# Mutating an antibody Fv against an AraC family transcriptional regulator

The target was an AraC family transcriptional regulator from an unclassified Sphingobacterium, possibly a single domain of it.

Target sequence: MRKFGINEYKLKNAFKDIFGDTVFSYIRKQKLKRAKDLLLNSELEIKEIAFLTGFKYWHHFVKVYFVYFHMKPQEVRIHQSC

Starting Fv, numbered sequentially along each chain: VH: QVQLVQSGAEVKKPGSSVKVSCKASGGNFRNYGISWVRQAPGQGLEWMGWIASLLGKANYAQKFQGRVIITADESSNTAYMELNSLKSEDTAVYYCAKRQRKRVITNGRTRLRYQFIWGQGTMVTVSS VL: DIVLTQTPLSLPVSLGDQASISCRSSQSDDDDDDDSDLHWYLQKPGQSPKLLIYKNSNRASGVPDRFSGSGSGTDFTLKISRVEAEDLGVYFCSQEGEEPFLTFGAGTKLELK

The predicted pose of the binder on its target:
């Protein structure tokens, strides 16, 4: 996550007022939504999806994903019907 | 069934480059990644890198960082591995490989079965 | 980086023997499922590697039940209950990780005495 220069405080507050989240939380949510799409629509592995969506450590990705979606990435694919 | 068909054998001089192709048939590799693995004569397997064409991102083994370029052409369903500044120790068989998952039902329980599909290999000989 | 250490590097056998091959990982691959991301391959002369066991203990399609994988943490074992001529070749363990995405053991050559 990269900060935006000298006016970060004003940008962060304006962003939070508009979107209901901090810039960092919003970006993390978008990464997780992209990861879910890859889980459902590709044959990529969990570790590969973590890499592609910008998570440095796949165990951290799994924890954050679970907190947000209430289901582990591994379980998402097992519960898809044939 | 996905098959990986690689380009033919090459003989190269030290200092030159080689570009090996890997065409997937029976599937579309944008939905999965392709790894490149090499094997020098009489030696073990060495992972070089990986690509997923969906995002155009590659992940390279540290040993090959800066010398290998892995790309993909989605329209031809073909991945490429280019190795630069060739040396005699780069003489090897170069493989592309992909992981494949299938759902199977065993005694009322859904399981993920894994398969690894390898290309036939491409011999690259580097000699002066 | 993860390093896989295979022992032995050469395993001479007679047909019908039991065989056991060890793979030790330098780092534990502890994800949230019960299975490790450790796999076993057989490579016969002049051929591409062929998957035998995936995620520690699961036999790949078409692999005879005389092959079994076990282990946990950093220590993993491939066993062949009754070696047949078609089992001769070089066996590799591999492990999936983050850096690198994939690593291989040096191999174990299963060969006739």
């Amino acid at each position: 996550m990269r900060k935006f220069g000298i006016n970060e405080y004003k940008l962060k507050n304006a962003f939070k007022d508009i979107f209901g989240d901090t810039v960092f939380s919003y970006i993390r949510k978008q990464k997780l939504k992209r990861a879910k799409d890859l889980l459902l629509n590709s044959e990529l592995e969990i570790k590969e999806i973590a890499f592609l969506t910008g998570f440095k450590y796949w165990h951290h990705f799994v924890k954050v994903y679970f907190v947000y979606f209430h289901m582990k990435p591994q379980e998402v694919r097992i519960h898809q019907s044939c | 069934q996905v098959q990986l068909v690689q380009s033919g054998a090459e003989v190269k001089k030290p200092g030159s480059s080689v570009k090996v192709s890997c065409k997937a048939s029976g599937g579309n590799f944008r939905n999965y990644g392709i790894s490149w693995v090499r094997q020098a004569p009489g030696q073990g397997l060495e992972w070089m890198g990986w690509i997923a064409s969906l995002l155009g991102k590659a992940n390279y083994a540290q040993k090959f960082q800066g010398r290998v370029i892995i790309t993909a052409d989605e329209s031809s369903n073909t991945a490429y591995m280019e190795l630069n500044s060739l040396k005699s120790e780069d003489t090897a068989v170069y493989y592309c490989a992909k992981r494949q998952r299938k759902r199977v039902i065993t005694n009322g329980r859904t399981r993920l079965r894994y398969q690894f599909i390898w290309g036939q290999g491409t011999m690259v000989t580097v000699s002066s | 980086d993860i390093v896989l250490t295979q022992t032995p590097l050469s395993l001479p056998v007679s047909l019908g023997d039991q065989a056991s091959i060890s793979c030790r990982s330098s780092q534990s691959d502890d994800d949230d499922d019960d299975d490790s991301d450790l796999h076993w391959y057989l490579q016969k002369p002049g051929q591409s590697p062929k998957l035998l066991i995936y995620k520690n203990s699961n036999r790949a399609s078409g692999v005879p039940d005389r092959f079994s994988g076990s282990g946990s943490g950093t220590d993993f074992t491939l066993k062949i209950s009754r070696v047949e001529a078609e089992d001769l070749g070089v066996y590799f363990c591999s492990q999936e990780g983050e850096e690198p995405f994939l690593t291989f053991g040096a191999g174990t050559k299963l060969e006739l005495k």

All structures and binding effects here were computed, not measured.

## Round 1: heavy Asn31Lys, light Asp32Ser

Lysine went in place of heavy Asn31, which shared a backbone hydrogen bond with target Glu43, and serine in place of light Asp32, which grazed target Lys72 and Gln74. For this variant, the predicted strength of binding grew, and it became the parent sequence.

Heavy Lys31 kept the bond and added packing against target Ser42 and Glu43, while light Ser32 made no lasting contact. Lysine plausibly suited this acidic loop, though neither mutation was tested alone.

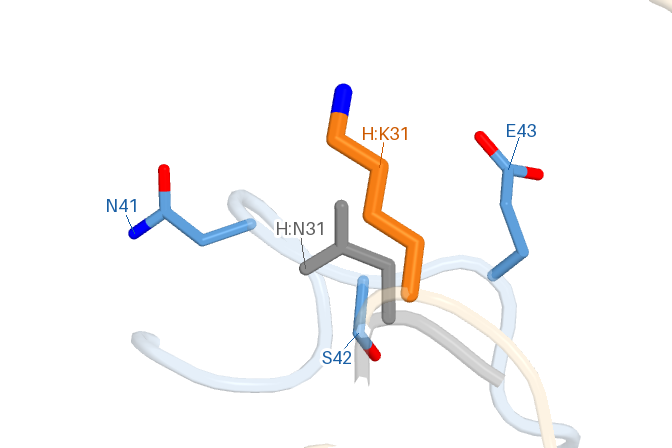
Lysine (orange) in place of heavy Asn31 (gray), with target Asn41, Ser42 and Glu43 (blue). Dashes in these pictures mark polar contacts in a single prediction; only those that persist from model to model count as bonds in the text.

## Round 2: light Asp33Ser, Phe101His

This round put serine in place of light Asp33, which had no steady partner, and histidine in place of light Phe101, which lay against target Glu48 and Phe51. The model indicated impaired binding, so the parent sequence stayed.

Neither new residue engaged the target, although light Glu99 and Pro100 reached target Phe51. The more polar histidine probably suited that aromatic patch less well.

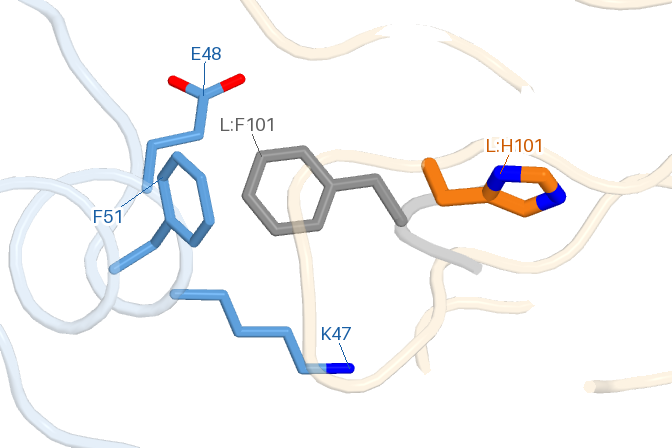
Histidine in place of light Phe101, with target Lys47, Glu48 and Phe51.

## Round 3: heavy Thr110Ser, light Glu98Gly

Serine was tried in place of heavy Thr110, which touched target Ile78, and glycine in place of light Glu98, which contacted target Tyr57 and Trp58 and hydrogen-bonded to the latter's backbone. Predicted affinity decreased sharply, and both were dropped.

The variant could not be placed reliably on the target. Lost packing or a floppier light CDR3 may have been responsible.

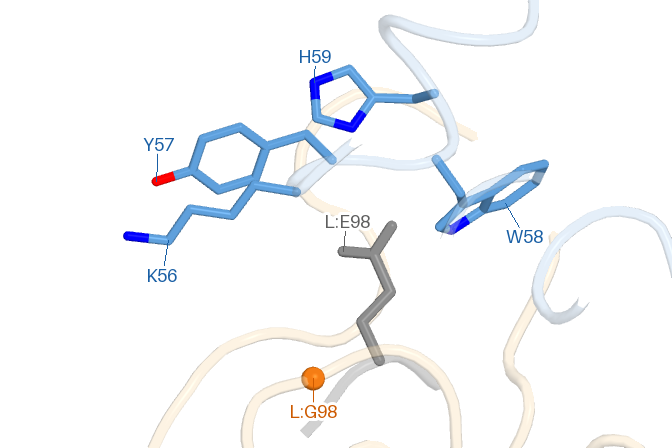
Glycine in place of light Glu98, with target Lys56 through His59.

## Round 4: heavy Leu54Phe, Arg99Glu, Leu112Ile

The heavy chain received phenylalanine in place of Leu54, glutamate in place of Arg99 and isoleucine in place of Leu112. The first had brushed target Leu38, the second formed salt bridges with target Glu45 and Glu48, and the third lacked stable contacts. The prediction was a probable large impairment, and nothing was kept.

No trustworthy binding geometry emerged. Repulsion from putting a glutamate beside two target glutamates was the obvious suspect.

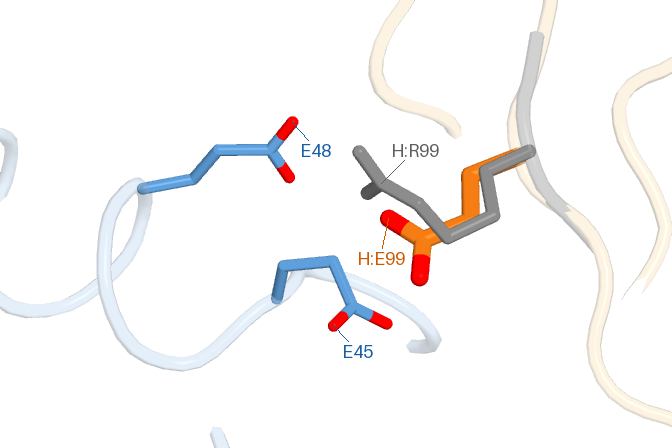
Glutamate in place of heavy Arg99, overlaid on the earlier pose, with target Glu45 and Glu48.

## Round 5: heavy Lys31Ile, Asn59Leu

Isoleucine went in place of heavy Lys31, which met target Ser42 and Glu43, and leucine in place of heavy Asn59, which rested on target Phe51. The substitutions reduced predicted affinity and were discarded.

Both new residues kept the same partners, so the contacts did not explain the loss. One or both sites may have preferred a polar side chain.

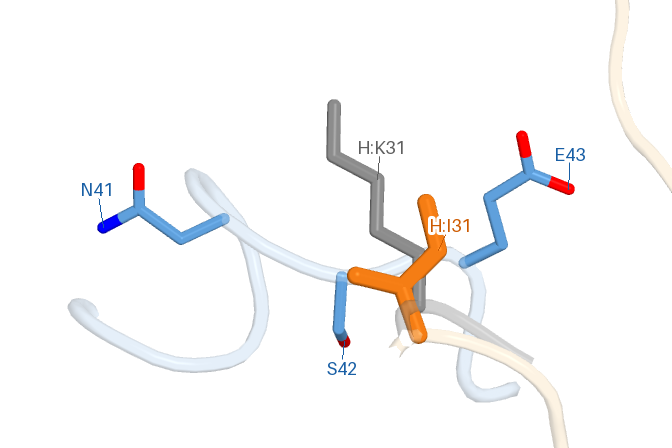
Isoleucine in place of heavy Lys31, with target Asn41, Ser42 and Glu43.

## Round 6: heavy Trp50Tyr, Arg99Ala

Next came tyrosine in place of heavy Trp50 and alanine in place of heavy Arg99. The tryptophan had covered target Glu48, Phe51 and Leu52 and hydrogen-bonded to Glu48, while the arginine paired with target Glu45 and Glu48. Versus the parent sequence, the variant was predicted to bind far worse, and it was rejected.

Its position on the target was uncertain. Tyrosine may not have matched the indole's combination of broad surface and hydrogen bonding, but the shortened residue at heavy 99 could also have been responsible.

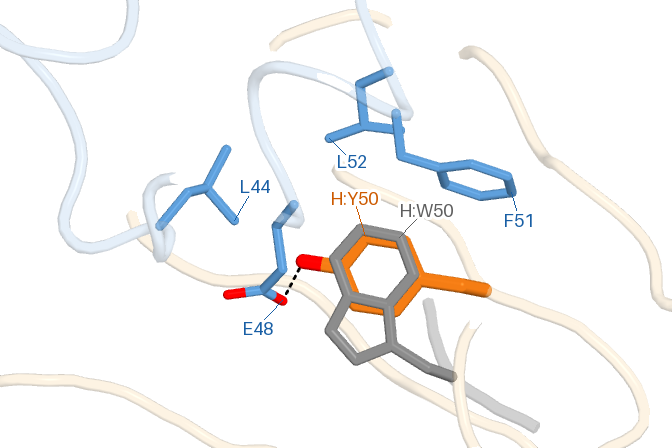
Tyrosine in place of heavy Trp50, with target Leu44, Glu48, Phe51 and Leu52.

## Round 7: heavy Tyr32Phe, Leu112Val

Phenylalanine went in place of heavy Tyr32, which leaned on target Glu43, and valine in place of the unengaged heavy Leu112. The computed strength of binding persisted at about the same level, leaving the parent sequence unchanged.

Heavy Phe32 only skimmed target Glu43 and Leu44, the valine found no partner, and heavy Thr110 left target Ile78. The weakened contacts apparently mattered little.

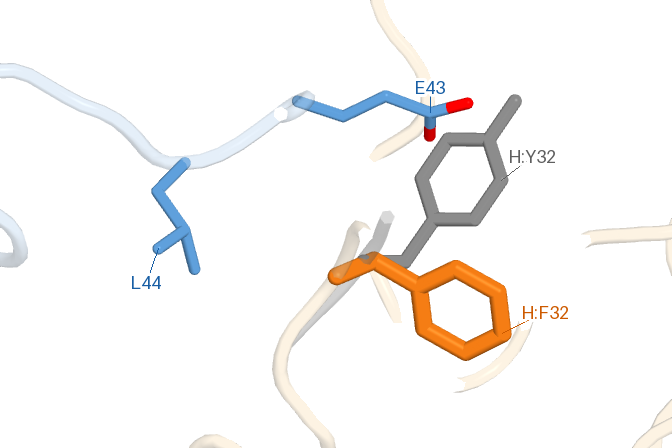
Phenylalanine in place of heavy Tyr32, with target Glu43 and Leu44.

## Round 8: heavy Leu54Ile, Lys57Ile

Isoleucine was put in place of both heavy Leu54, which grazed target Leu38, and heavy Lys57, which lay across target Phe51 and Leu52. The model indicated greatly improved binding, and this became the parent sequence.

Heavy Ile54 now packed against target Leu38 and heavy Ile57 against target Leu52. Heavy Lys31 also reached target Asn41, while heavy Arg99 lost its bridge to target Glu48. Removing a charge from this hydrophobic helix face probably helped, though the two mutations were not separated.

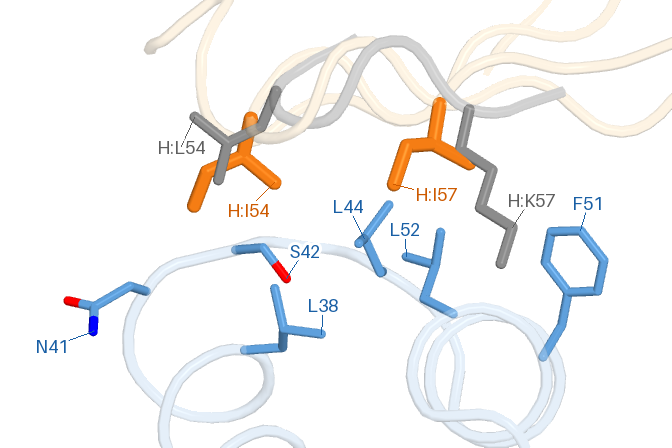
Isoleucines in place of heavy Leu54 and Lys57, with target Leu38, Leu44, Phe51 and Leu52.

## Round 9: heavy Leu55Tyr, light Asp31Met

Tyrosine went in place of heavy Leu55, which touched target Leu38 and Leu52, and methionine in place of light Asp31, which had no regular partner. Predicted affinity decreased, and neither was retained.

The methionine reached target Trp58 and His59, but heavy Tyr55 held only target Leu52. Heavy Ala52 and Ile54 lost target Leu44 and Leu38, respectively, suggesting that the bulky ring disturbed the surrounding packing.

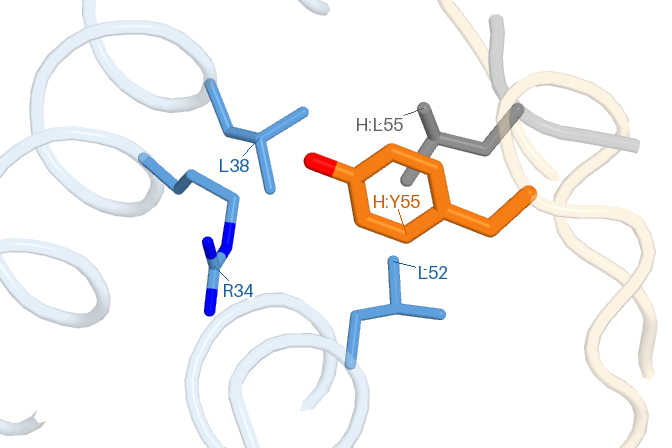
Tyrosine in place of heavy Leu55, with target Arg34, Leu38 and Leu52.

## Round 10: heavy Ile54Gly, light Asp34Glu, Glu98Val

This variant had glycine in place of heavy Ile54 (on target Leu38), glutamate in place of light Asp34 (grazing target Gln74) and valine in place of light Glu98 (on target Tyr57 and Trp58). The prediction was a probable wash, so the parent sequence stood.

Heavy positions 54 and 55 both lost target Leu38. However, light Glu34 met target Gln74, and light Val98 met target Lys47 and Trp58. Either gains offset losses or the heavy Ile54 side chain was dispensable.

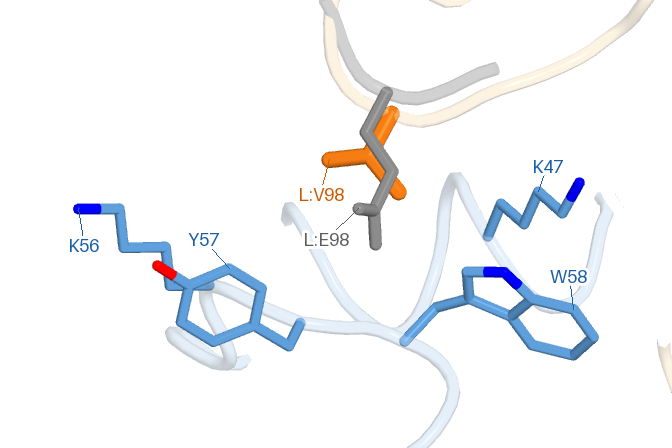
Valine in place of light Glu98, with target Lys47, Lys56, Tyr57 and Trp58.

## Round 11: heavy Arg99Pro, light Glu98His, Glu99Gly

Proline went in place of heavy Arg99 (salt-bridged to target Glu45), histidine in place of light Glu98 (on target Tyr57 and Trp58) and glycine in place of the unengaged light Glu99. The substitutions enhanced predicted affinity and entered the parent sequence.

Heavy Pro99 still touched target Glu45, so the salt bridge was apparently not essential. Light His98 packed against target Phe51 and Lys56 and hydrogen-bonded to the latter's backbone. Light Gly99 made only glancing contacts, but light Glu96 and Pro100 settled against target Lys47 and Phe51, respectively. A better-seated light CDR3 or a stiffer heavy CDR3 could have explained the gain.

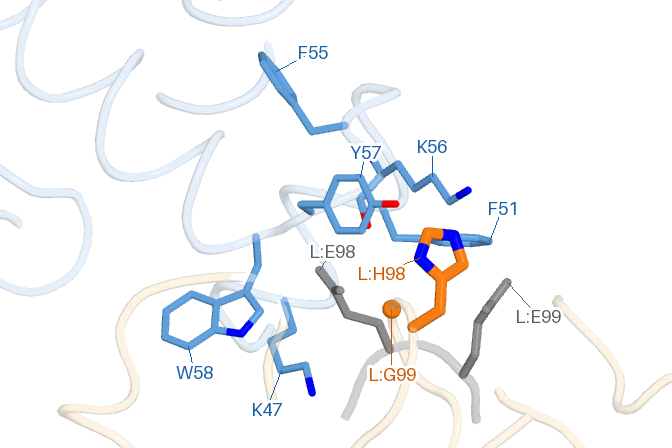
Histidine and glycine in place of light Glu98 and Glu99, with target Lys47, Phe51, Lys56 and Trp58.

## Round 12: heavy Ala52Val, Asn59Ile

Valine was tried in place of heavy Ala52, which touched target Leu44, and isoleucine in place of heavy Asn59, which touched target Phe51. Versus the parent sequence, this pair was predicted to bind far worse and was dropped.

Both kept their partners, but heavy Ile54 lost target Asn41 and Ser42, and light Glu96 lost target Lys47. Despite some new contacts elsewhere, the beta-branched side chains may have shifted the fit unfavorably.

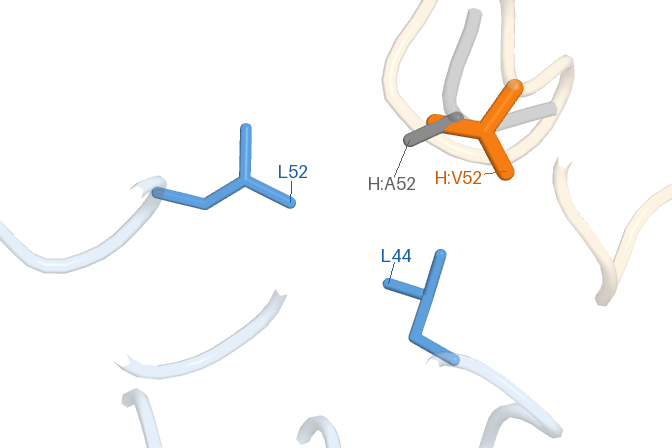
Valine in place of heavy Ala52, with target Leu44 and Leu52.

## Round 13: heavy Asn59Met, Pro99Val

Methionine went in place of heavy Asn59 (against target Phe51) and valine in place of heavy Pro99 (against target Glu45). The modelled strength of binding shrank greatly, and neither was carried forward.

Both contacts survived, and heavy Arg101 gained hydrogen bonds to the target backbone while approaching the like-charged target Arg77. These shifts did not clearly explain so large a loss. Asparagine's polarity or proline's rigidity may have mattered.

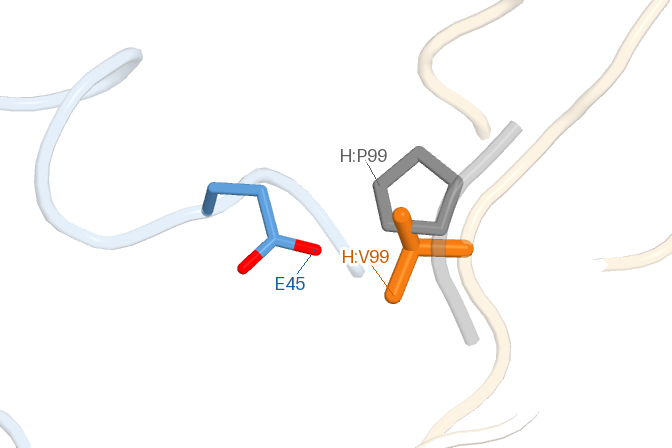
Valine in place of heavy Pro99, with target Glu45.

## Round 14: heavy Arg103Gln, light Gly99Ser

This round put glutamine in place of heavy Arg103, which hydrogen-bonded to the backbone of target Ile78 and Gln80, and serine in place of light Gly99, which skimmed target Lys47, Glu48 and Phe51. The model indicated impaired binding, so both were set aside.

The glutamine bonded only to target Ile78, the serine made no lasting contact, and light Pro100 left target Phe51. Arginine's reach and glycine's backbone freedom may each have been useful.

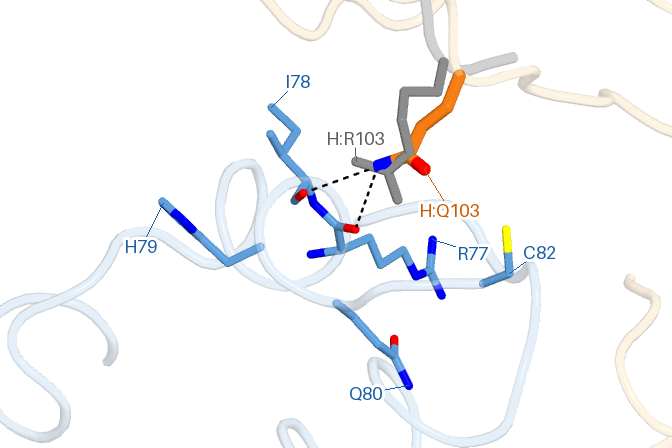
Glutamine in place of heavy Arg103, with target Arg77 through Gln80.

## Round 15: heavy Leu112Val, light Asp31Lys, Pro100Ser

Valine went in place of heavy Leu112 (by now on target Arg77 and Ile78), lysine in place of light Asp31 (on target His59) and serine in place of light Pro100 (on target Phe51). Expected affinity decreased, and the parent sequence stayed.

The valine and serine both disengaged. Light Lys31 reached target Trp58 and His59 but sat near target Lys47, so lost packing and charge repulsion were both plausible causes.

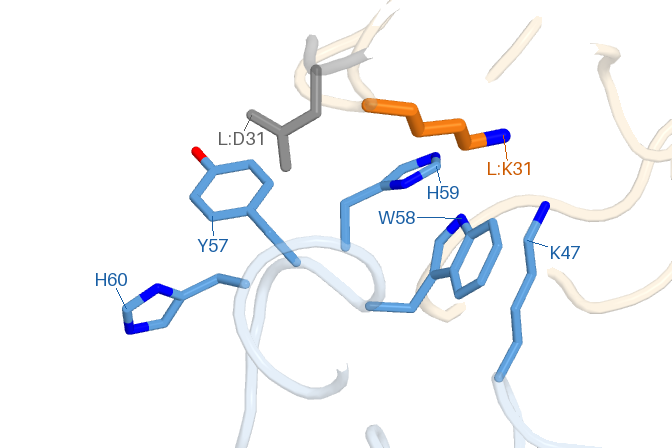
Lysine in place of light Asp31, with target Lys47, Trp58 and His59.

## Round 16: heavy Arg103Tyr, Tyr114Ser, light Glu96Ile

The mutations were tyrosine in place of heavy Arg103 (bonded to target Ile78 and Gln80), serine in place of heavy Tyr114 (grazing target Glu45) and isoleucine in place of light Glu96 (on target Lys47). The prediction was a probable impairment, and none was kept.

The new residues hydrogen-bonded to target Ser81, Glu45 and Lys47, respectively, the isoleucine through its backbone. That apparently failed to offset losing heavy Arg103's bonds and the salt bridge from heavy Arg101 to target Glu45.

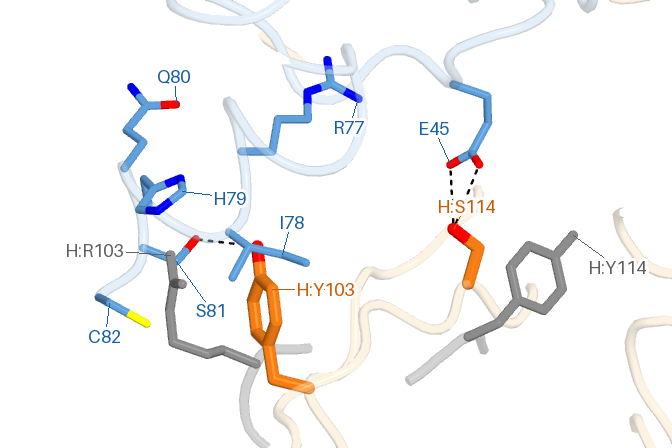
Tyrosine and serine in place of heavy Arg103 and Tyr114, with target Glu45, Ile78, Gln80 and Ser81.

## Round 17: light Asp30Leu, Asp31Met

Leucine went in place of the unengaged light Asp30, and methionine in place of light Asp31, which touched target His59. The substitutions were roughly neutral for predicted affinity and were not adopted.

Neither new residue held a contact, while light Asp35 picked up target Trp58. This stretch of light CDR1 seemed peripheral.

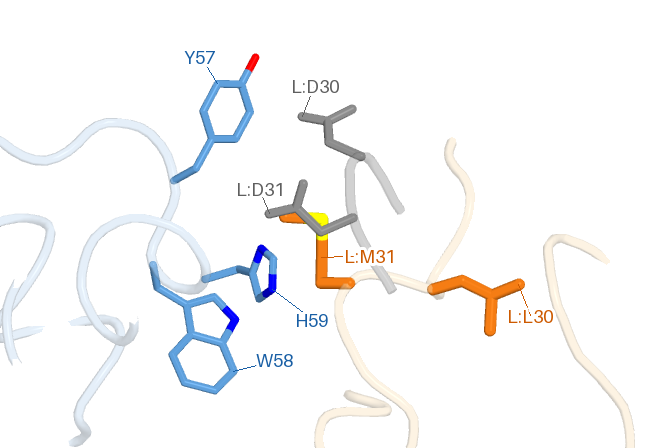
Leucine and methionine in place of light Asp30 and Asp31, with the old binder overlaid on the new pose beside target Tyr57, Trp58 and His59.

## The resulting design and what the target wanted

The best design came from round 11 and was predicted to bind far better than the start, with a confidently modelled interface. It carried heavy Lys31, Ile54, Ile57 and Pro99, plus light Ser32, His98 and Gly99.

Final sequence: VH: QVQLVQSGAEVKKPGSSVKVSCKASGGNFRKYGISWVRQAPGQGLEWMGWIASILGIANYAQKFQGRVIITADESSNTAYMELNSLKSEDTAVYYCAKPQRKRVITNGRTRLRYQFIWGQGTMVTVSS VL: DIVLTQTPLSLPVSLGDQASISCRSSQSDDDSDDDSDLHWYLQKPGQSPKLLIYKNSNRASGVPDRFSGSGSGTDFTLKISRVEAEDLGVYFCSQEGHGPFLTFGAGTKLELK

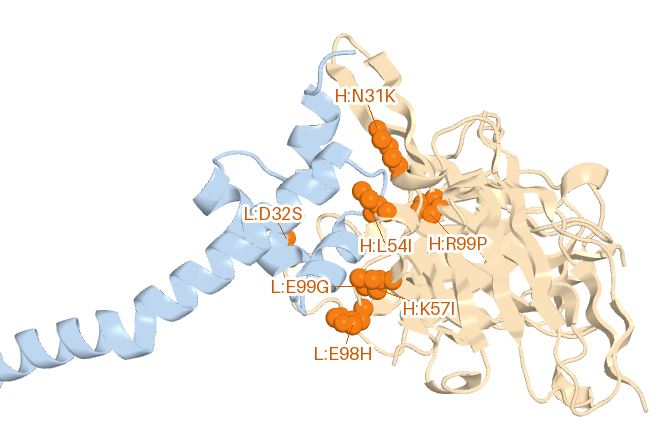
The final complex, with the target pale blue, the binder pale orange and the mutated side chains as orange spheres.

Since mutations always came in groups, single-site preferences remained inferences. Over target Leu38, Leu44 and Leu52, the predictions favored a compact hydrophobic heavy CDR2, with Trp50, a small Ala52 and aliphatic residues at 55 and 57, while 54 seemed more tolerant. Beside target Phe51, they favored polar heavy Asn59 and the light His98, Gly99 and Pro100 segment.

Around that core, they favored long basic side chains: heavy Lys31 at target Glu43, heavy Arg101 at target Glu45 and heavy Arg103 along the target's C-terminal backbone. At heavy 99, proline appeared in the best variant, whereas glutamate, alanine and valine each accompanied large predicted losses.

The predictions also argued against hydrophobic replacements at heavy 59, extra bulk at heavy 52 or 55, glycine at light 98, histidine at light 101 and positive charge near target Lys47.